Student: What is the target, and where is the site?

Tutor: It is a bacterial EthD family reductase, possibly just one domain. The site consists mainly of exposed strands, with neighboring loops and helices.

Student: Here is the target sequence: SGAEPTIVLNVLYNEPSDPDAFERYYAETHLPLVDKIAGISRAVLTKGLPGPDGSKPPFYRTAQIFFADAAQMAASMGSPEGAAA

And here is the starting minibinder: GPFFLHTAFAYMYLENPKEPYSKSIYNAIDVIVEKYREELADYVKDEKEREKETAIFREKLSIYIKNQIEAFKQGKPPYLPYAETEEFDFN

A model of the two together, with the target as the first chain:
């Protein structure tokens, strides 16, 4: 059997105007909503850190959300739970 | 509430690939950047500043995609340098 391609939804966050407020929203509202979405195979969440030389990370936060295929991604993200997130 | 801007896009990823599926996402960079430019208008009123921010975003996105493709070639999950990373498996 040939492997079907996995779909990766990439979400890239720029630095928010109020990082503390964003982190509260992210932890207390956004992630709990994402947790209710059926059909996610895997999630990789990052928070950027300054480099060794003090340089800023390219993105404030990223997420890679894996789905089995495009149909699953559409169903998951189009669901009430997905729309809420 | 908190004021933030984000960009979302998807691409195909083959688990355990011998030849990474990467070409279509490179072709999509222009589309992704144009969407970012349109959304940026709500936050940055000056046209020259929008052009500058859009160019910076294009450069960052290109590097991000290159890093994802390189991780993909190695059979590894997506990787970002200088980041705290949490991974979750479902089902």
């Amino acid at each position: 059997s040939g492997a079907e391609p996995t779909i990766v939804l990439n979400v890239l966050y720029n630095e928010p105007s109020d990082p503390d407020a964003f982190e509260r929203y992210y932890a207390e509202t956004h992630l709990p909503l994402v947790d209710k979405i059926a059909g996610i195979s895997r999630a990789v969440l990052t928070k950027g850190l300054p480099g060794p030389d003090g340089s800023k990370p390219p993105f404030y936060r990223t997420a890679q959300i894996f789905f089995a295929d495009a149909a699953q991604m559409a169903a998951s993200m189009g669901s009430p739970e997905g729309a809420a997130a | 509430g908190p004021f933030f801007l984000h960009t979302a896009f998807a691409y195909m990823y083959l688990e355990n690939p011998k030849e990474p599926y990467s070409k279509s996402i490179y072709n999509a960079i222009d589309v992704i950047v144009e969407k970012y430019r349109e959304e940026l208008a709500d936050y940055v009123k000056d046209e020259k500043e929008r052009e500058k921010e859009t160019a910076i975003f294009r450069e960052k996105l290109s590097i991000y995609i290159k890093n994802q493709i390189e991780a993909f070639k190695q059979g590894k999950p997506p990787y970002l340098p200088y980041a705290e990373t949490e991974e979750f498996d479902f089902n």

Tutor: All structures and outcomes here are computed, not measured. The binder's first strand pairs with the target around Val8 and Asn10, its second pairs around Ala43 and Leu45, and its second helix covers target Leu12 and Phe59. Each round edits the reference, the best binder so far.

Student: What do A10E and Y36R do in round one?

Tutor: They are expected to hurt, and the model finds no convincing complex. Ala10 sits against target Leu9 and Met73, a greasy spot that probably suits a charge poorly. Tyr36, which hydrogen-bonds to target Asn14, is also replaced.

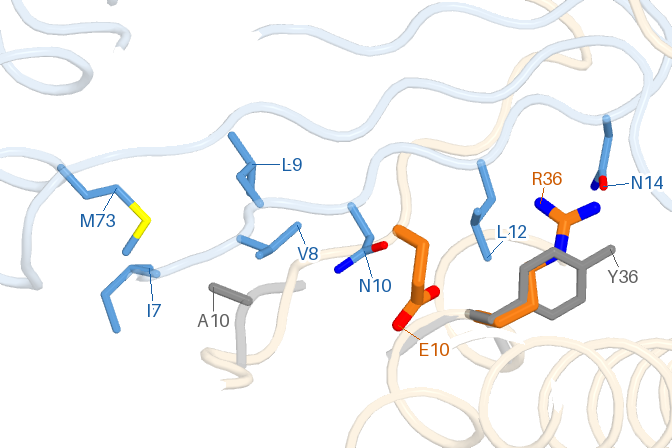
A10E and Y36R, overlaid on the earlier pose near target Leu9, Asn14 and Met73, with old side chains gray, new ones orange and target residues blue. Throughout, dashed lines are the polar contacts of just the one model drawn; the description keeps to bonds found in a majority of the models.

Student: And L80I, Y82S, E84I and D89W?

Tutor: Predicted binding is about unchanged. Ser82 gives up tyrosine's grip on the target loop at Leu49, while Trp89 gains contact with target Val34, Ala43 and Leu45. These may cancel out.

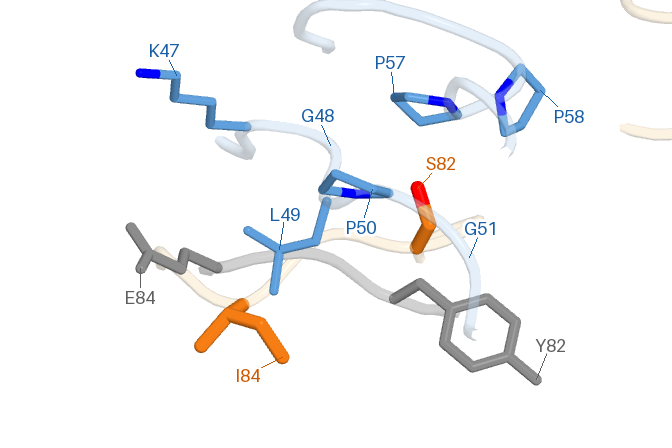
Y82S and E84I beside target Lys47, Leu49 and Pro50.

Student: What about Y13L with F90Y?

Tutor: A predicted gain, and this becomes the reference. Leu13 keeps the backbone bond to target Thr6, and Tyr90 still lies against target Ile40, Ser41 and Arg42. Each sheds a contact, so the contacts don't explain the gain.

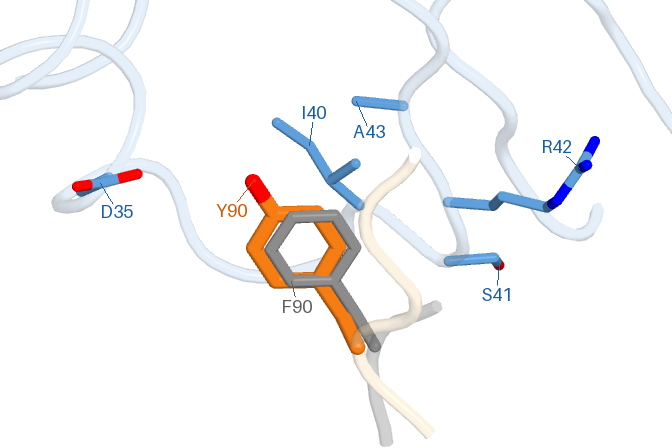
F90Y near target Ile40, Ser41 and Arg42.

Student: Round four tries T7N and N67Q.

Tutor: The pair is expected to reduce affinity, for no visible reason. Binder position 7 keeps its backbone bond to target Leu12, and position 67 has no stable contact either way.

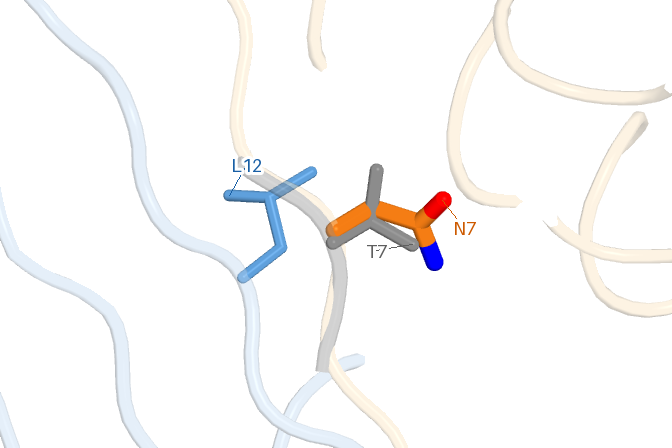
T7N beside target Leu12.

Student: How do L5I and A10G fare?

Tutor: That binder is less likely to bind, by the model. Ile5 loses the backbone bond to target Asn14, and Gly10 loses alanine's packing on target Leu9 and Met73. Glycine may also loosen the strand.

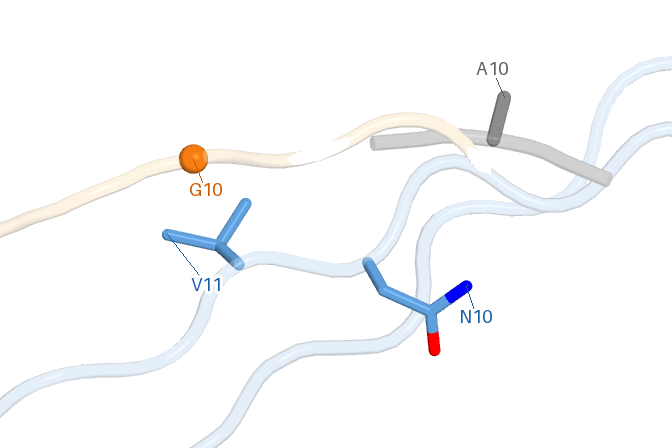
A10G near target Asn10 and Val11, with the old binder overlaid on the new pose.

Student: Next come Y11I, M12A, E15Y and L61V.

Tutor: Together they are predicted to boost binding, and all four are kept. The first strand slides by two residues: binder position 11 now pairs with target Asn10 instead of Val8, and Tyr15 pairs with target Thr6. Ala12 meets target Met73, while Val61 rests on target Leu12 and Phe59. The new alignment may fit better, though no single edit can be credited.

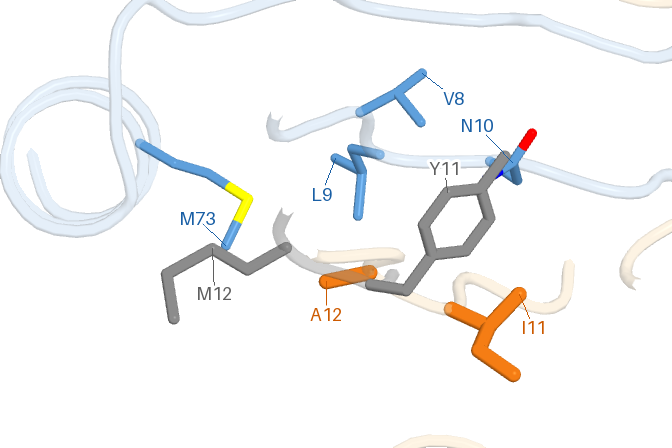
Y11I and M12A near target Val8, Asn10 and Met73, with the old binder overlaid on the new pose.

Student: What does T7N do with P78G?

Tutor: This pair is expected to help, and it joins the reference. Since the slide, binder position 7 pairs with target Asn14, and asparagine packs there instead of on target Tyr13 and Pro16. Gly78 loses proline's contact with target Phe66, but might let the loop relax.

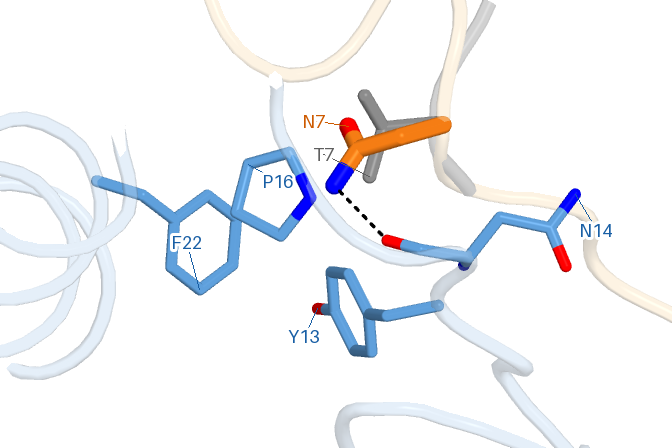
T7N among target Tyr13, Asn14 and Pro16.

Student: And V61P, E87F, F88L and D89K?

Tutor: A large predicted loss, with no reliable pose. Proline probably disrupts the helix over target Leu12. The edits also remove Glu87's salt bridge partner charge for target Arg42, and Phe88's ring over target Ala43 and Leu45.

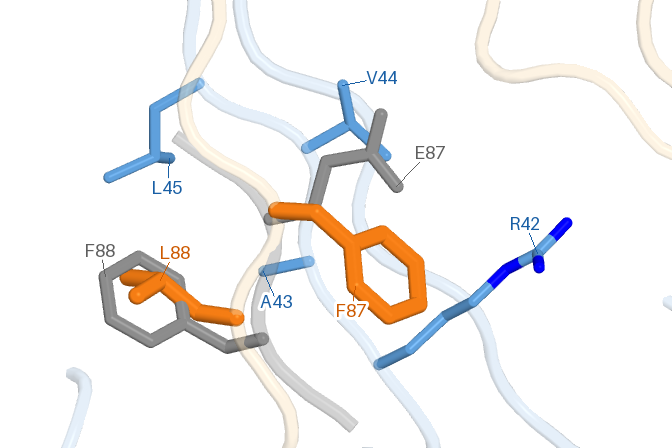
F88L and E87F near target Arg42, Ala43, Val44 and Leu45.

Student: Round nine brings I11F, L13Y, G78P and Y90F.

Tutor: They are predicted to diminish binding, despite added packing on target Val8, Leu12 and Val44. Phe11 retains the strand pairing but loses a second hydrogen bond to target Asn10, which may matter.

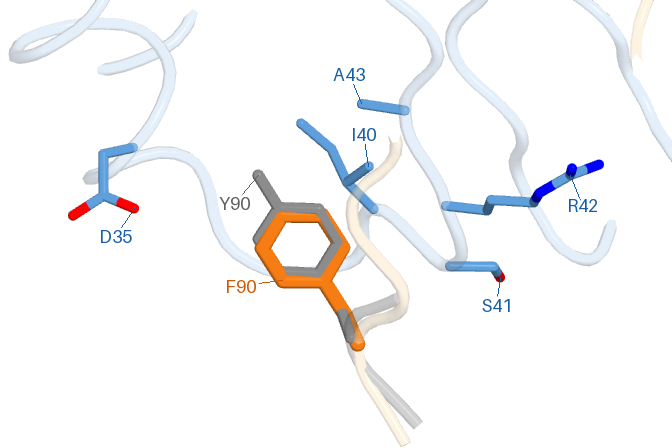
Y90F near target Ile40, Ser41 and Arg42.

Student: What happens with K60M and Y90Q?

Tutor: Affinity is expected to fall. Methionine cannot make Lys60's hydrogen bond to the backbone of target Pro58. Gln90 covers less than the ring does, losing its packing on target Ser41 and Arg42.

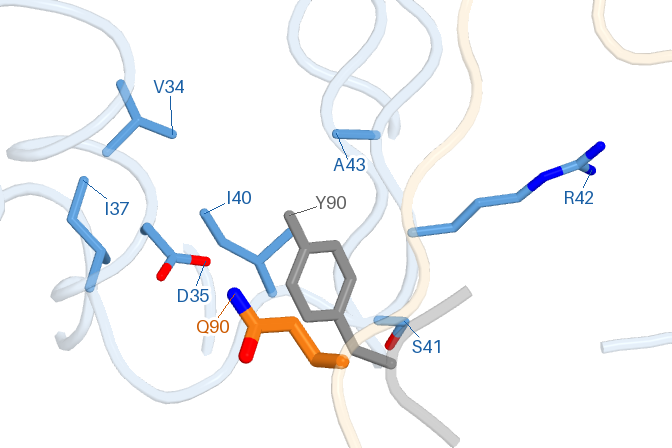
Y90Q near target Ile40, Ser41 and Arg42.

Student: And I11V with F57I?

Tutor: The model makes this binder far less likely to bind. Val11 loses both hydrogen bonds to target Asn10, and Ile57 no longer rests on target Phe59. Even conservative edits can apparently unseat a strand.

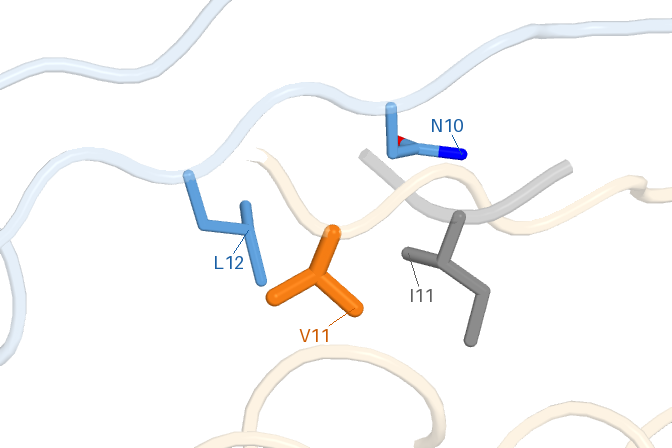
I11V near target Asn10 and Leu12.

Student: What about N7T and Y90F?

Tutor: They make no real predicted difference. Thr7 returns to target Tyr13 and Pro16, and Phe90 makes tyrosine's contacts. That suggests neither Asn7 nor the Tyr90 hydroxyl is essential.

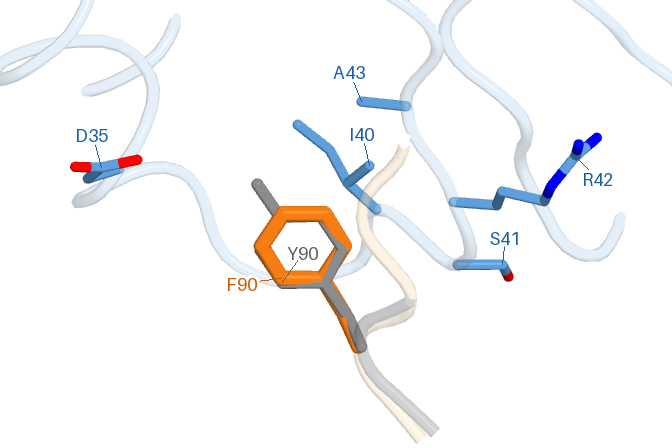
Y90F beside target Ile40, Ser41 and Arg42.

Student: Round thirteen pairs I11Y and L13Y.

Tutor: That is expected to hurt. The rings add packing on target Val8, Asn10 and Leu12, but target Asn10 loses hydrogen bonds from binder positions 11 and 64. A ring at 11 may crowd that polar site.

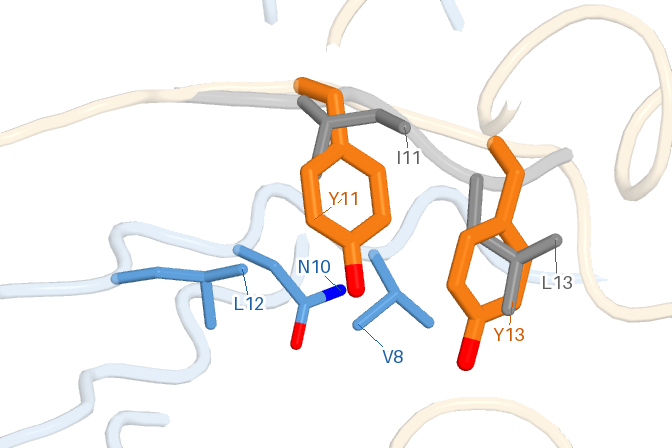
I11Y and L13Y beside target Val8, Asn10 and Leu12.

Student: How about Y36P and Y90R?

Tutor: They are expected to reduce affinity sharply, although Arg90 gains a salt bridge to target Asp35. Proline may damage the binder's first helix, and the aromatic ring at 90 is gone; either could be responsible.

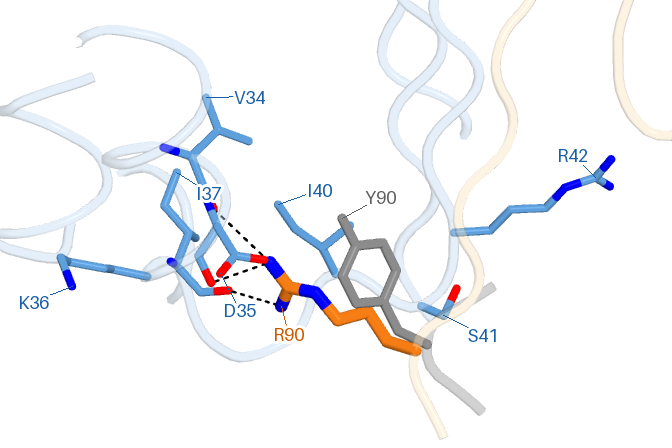
Y90R near target Asp35, Ile37 and Ile40.

Student: And A8H, Y64N, P77Q and F88M?

Tutor: A predicted loss. Asn64 still hydrogen-bonds to target Asn10, but loses tyrosine's bond to target Gln64 and its packing on target Leu12 and Thr62. Met88 loses packing on target Ala43. New contacts from His8 and Gln77 seem not to compensate.

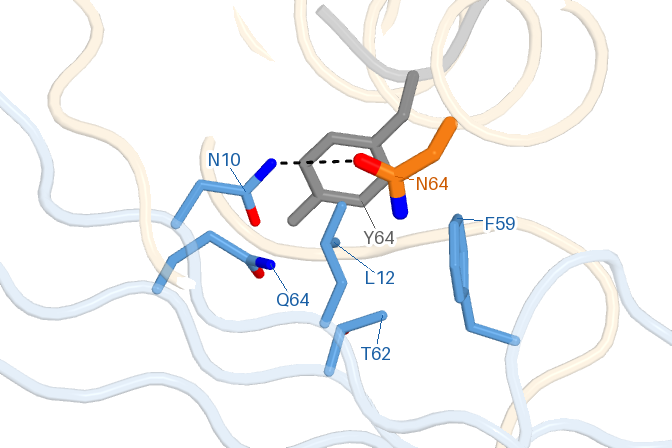
Y64N among target Asn10, Leu12, Phe59, Thr62 and Gln64.

Student: What do Y15N and E84W give?

Tutor: They are predicted to diminish binding greatly. Both keep their backbone pairing, and Asn15 still touches target Thr6. Trp84 loses glutamate's packing on target Leu49, which hardly explains so large a drop.

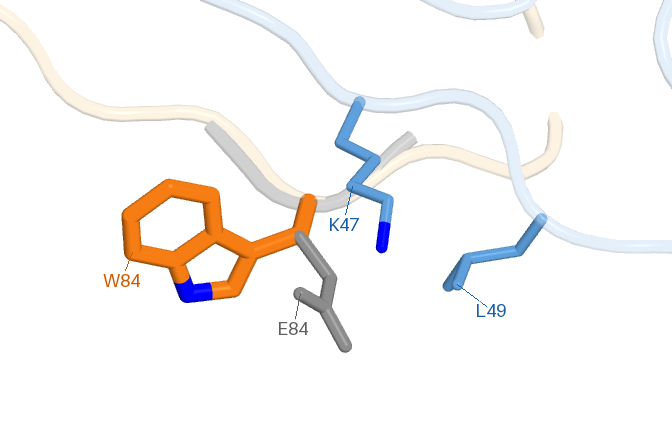
E84W beside target Lys47 and Leu49.

Student: Next are A10V, L13Y, E86K and Y90F.

Tutor: Expected affinity holds roughly steady. Val10 packs on target Leu9, Tyr13 on target Val8, and Lys86 keeps the backbone bond to target Leu45. Since L13Y is tolerated here, the rings at binder position 11 look likelier culprits in rounds nine and thirteen. Ile11's second bond to target Asn10 disappears here too, so losing that alone seems insufficient.

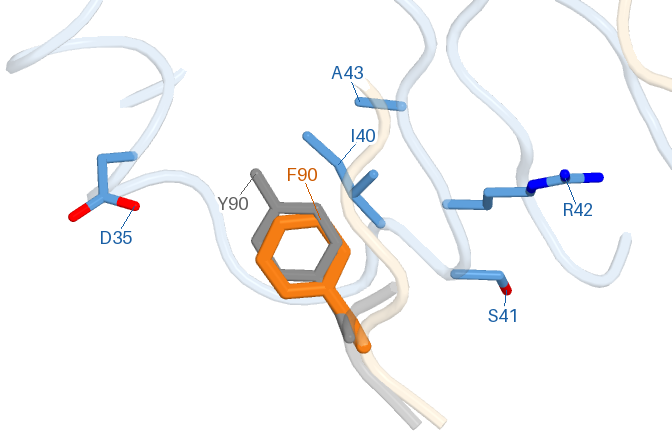
Y90F alongside target Ile40, Ser41 and Arg42.

Student: And Y15N with Y82I?

Tutor: Binding becomes less likely, by the model. Asn15 trades packing on target Thr6 for a hydrogen bond. Ile82 keeps its backbone bond but loses the ring's contact with target Leu49, Pro50 and Gly51. Both variants with Asn15 are predicted losses, hinting that tyrosine suits that position better.

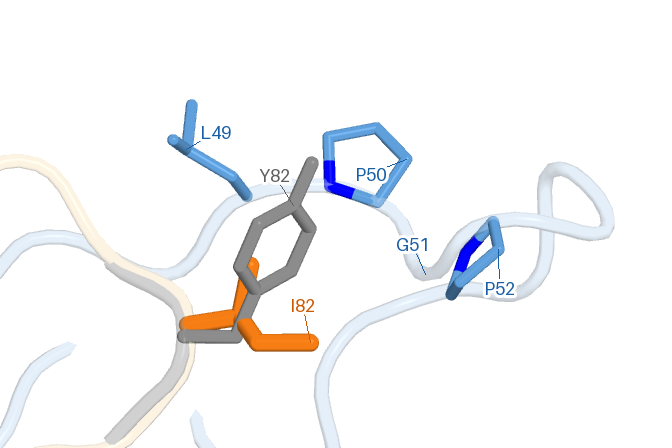
Y82I by target Leu49, Pro50 and Gly51.

Student: What about A8Q and F72D?

Tutor: They are expected to hurt badly. Gln8 adds contact with target Val11, but Asp72 abandons the patch of target Thr6, Val8 and Phe66 that phenylalanine covers. A charge probably suits that largely nonpolar surface poorly.

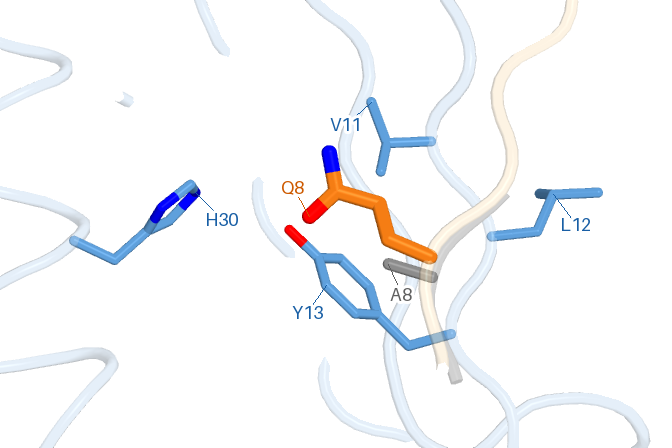
A8Q near target Val11 and Tyr13.

Student: Which design comes out best overall?

Tutor: The round seven reference, a large predicted gain over the start, with a confidently modelled interface. It carries T7N, Y11I, M12A, Y13L, E15Y, L61V, P78G and F90Y.

Its sequence is: GPFFLHNAFAIALLYNPKEPYSKSIYNAIDVIVEKYREELADYVKDEKEREKETAIFREKVSIYIKNQIEAFKQGKPGYLPYAETEEFDYN

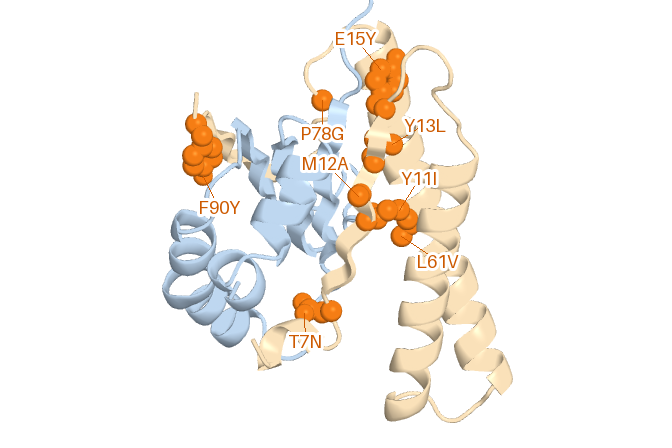
The final complex, with the target pale blue, the binder pale orange and side chains that differ from the start as orange spheres.

Student: So what does this target want from a binder?

Tutor: The predictions favor backbone pairing along two target stretches, Thr6 to Asn14 and Ser41 to Leu49. In the binder's first strand, they favor isoleucine at 11, alanine at 12 and tyrosine at 15. In its second helix, they favor Phe57 on target Phe59, Lys60 reaching target Pro58, Tyr64 bonding to target Asn10 and Gln64, and Phe72 covering target Val8 and Phe66. Around its second strand, they favor Tyr82 and Glu84 by target Leu49, Glu87 opposite target Arg42, Phe88 on target Leu45, and either aromatic ring tried at 90.

They disfavor helix prolines, charges on nonpolar patches, and rings or valine at binder position 11 in the final alignment. Because every round combines edits, these single-position preferences remain inferences.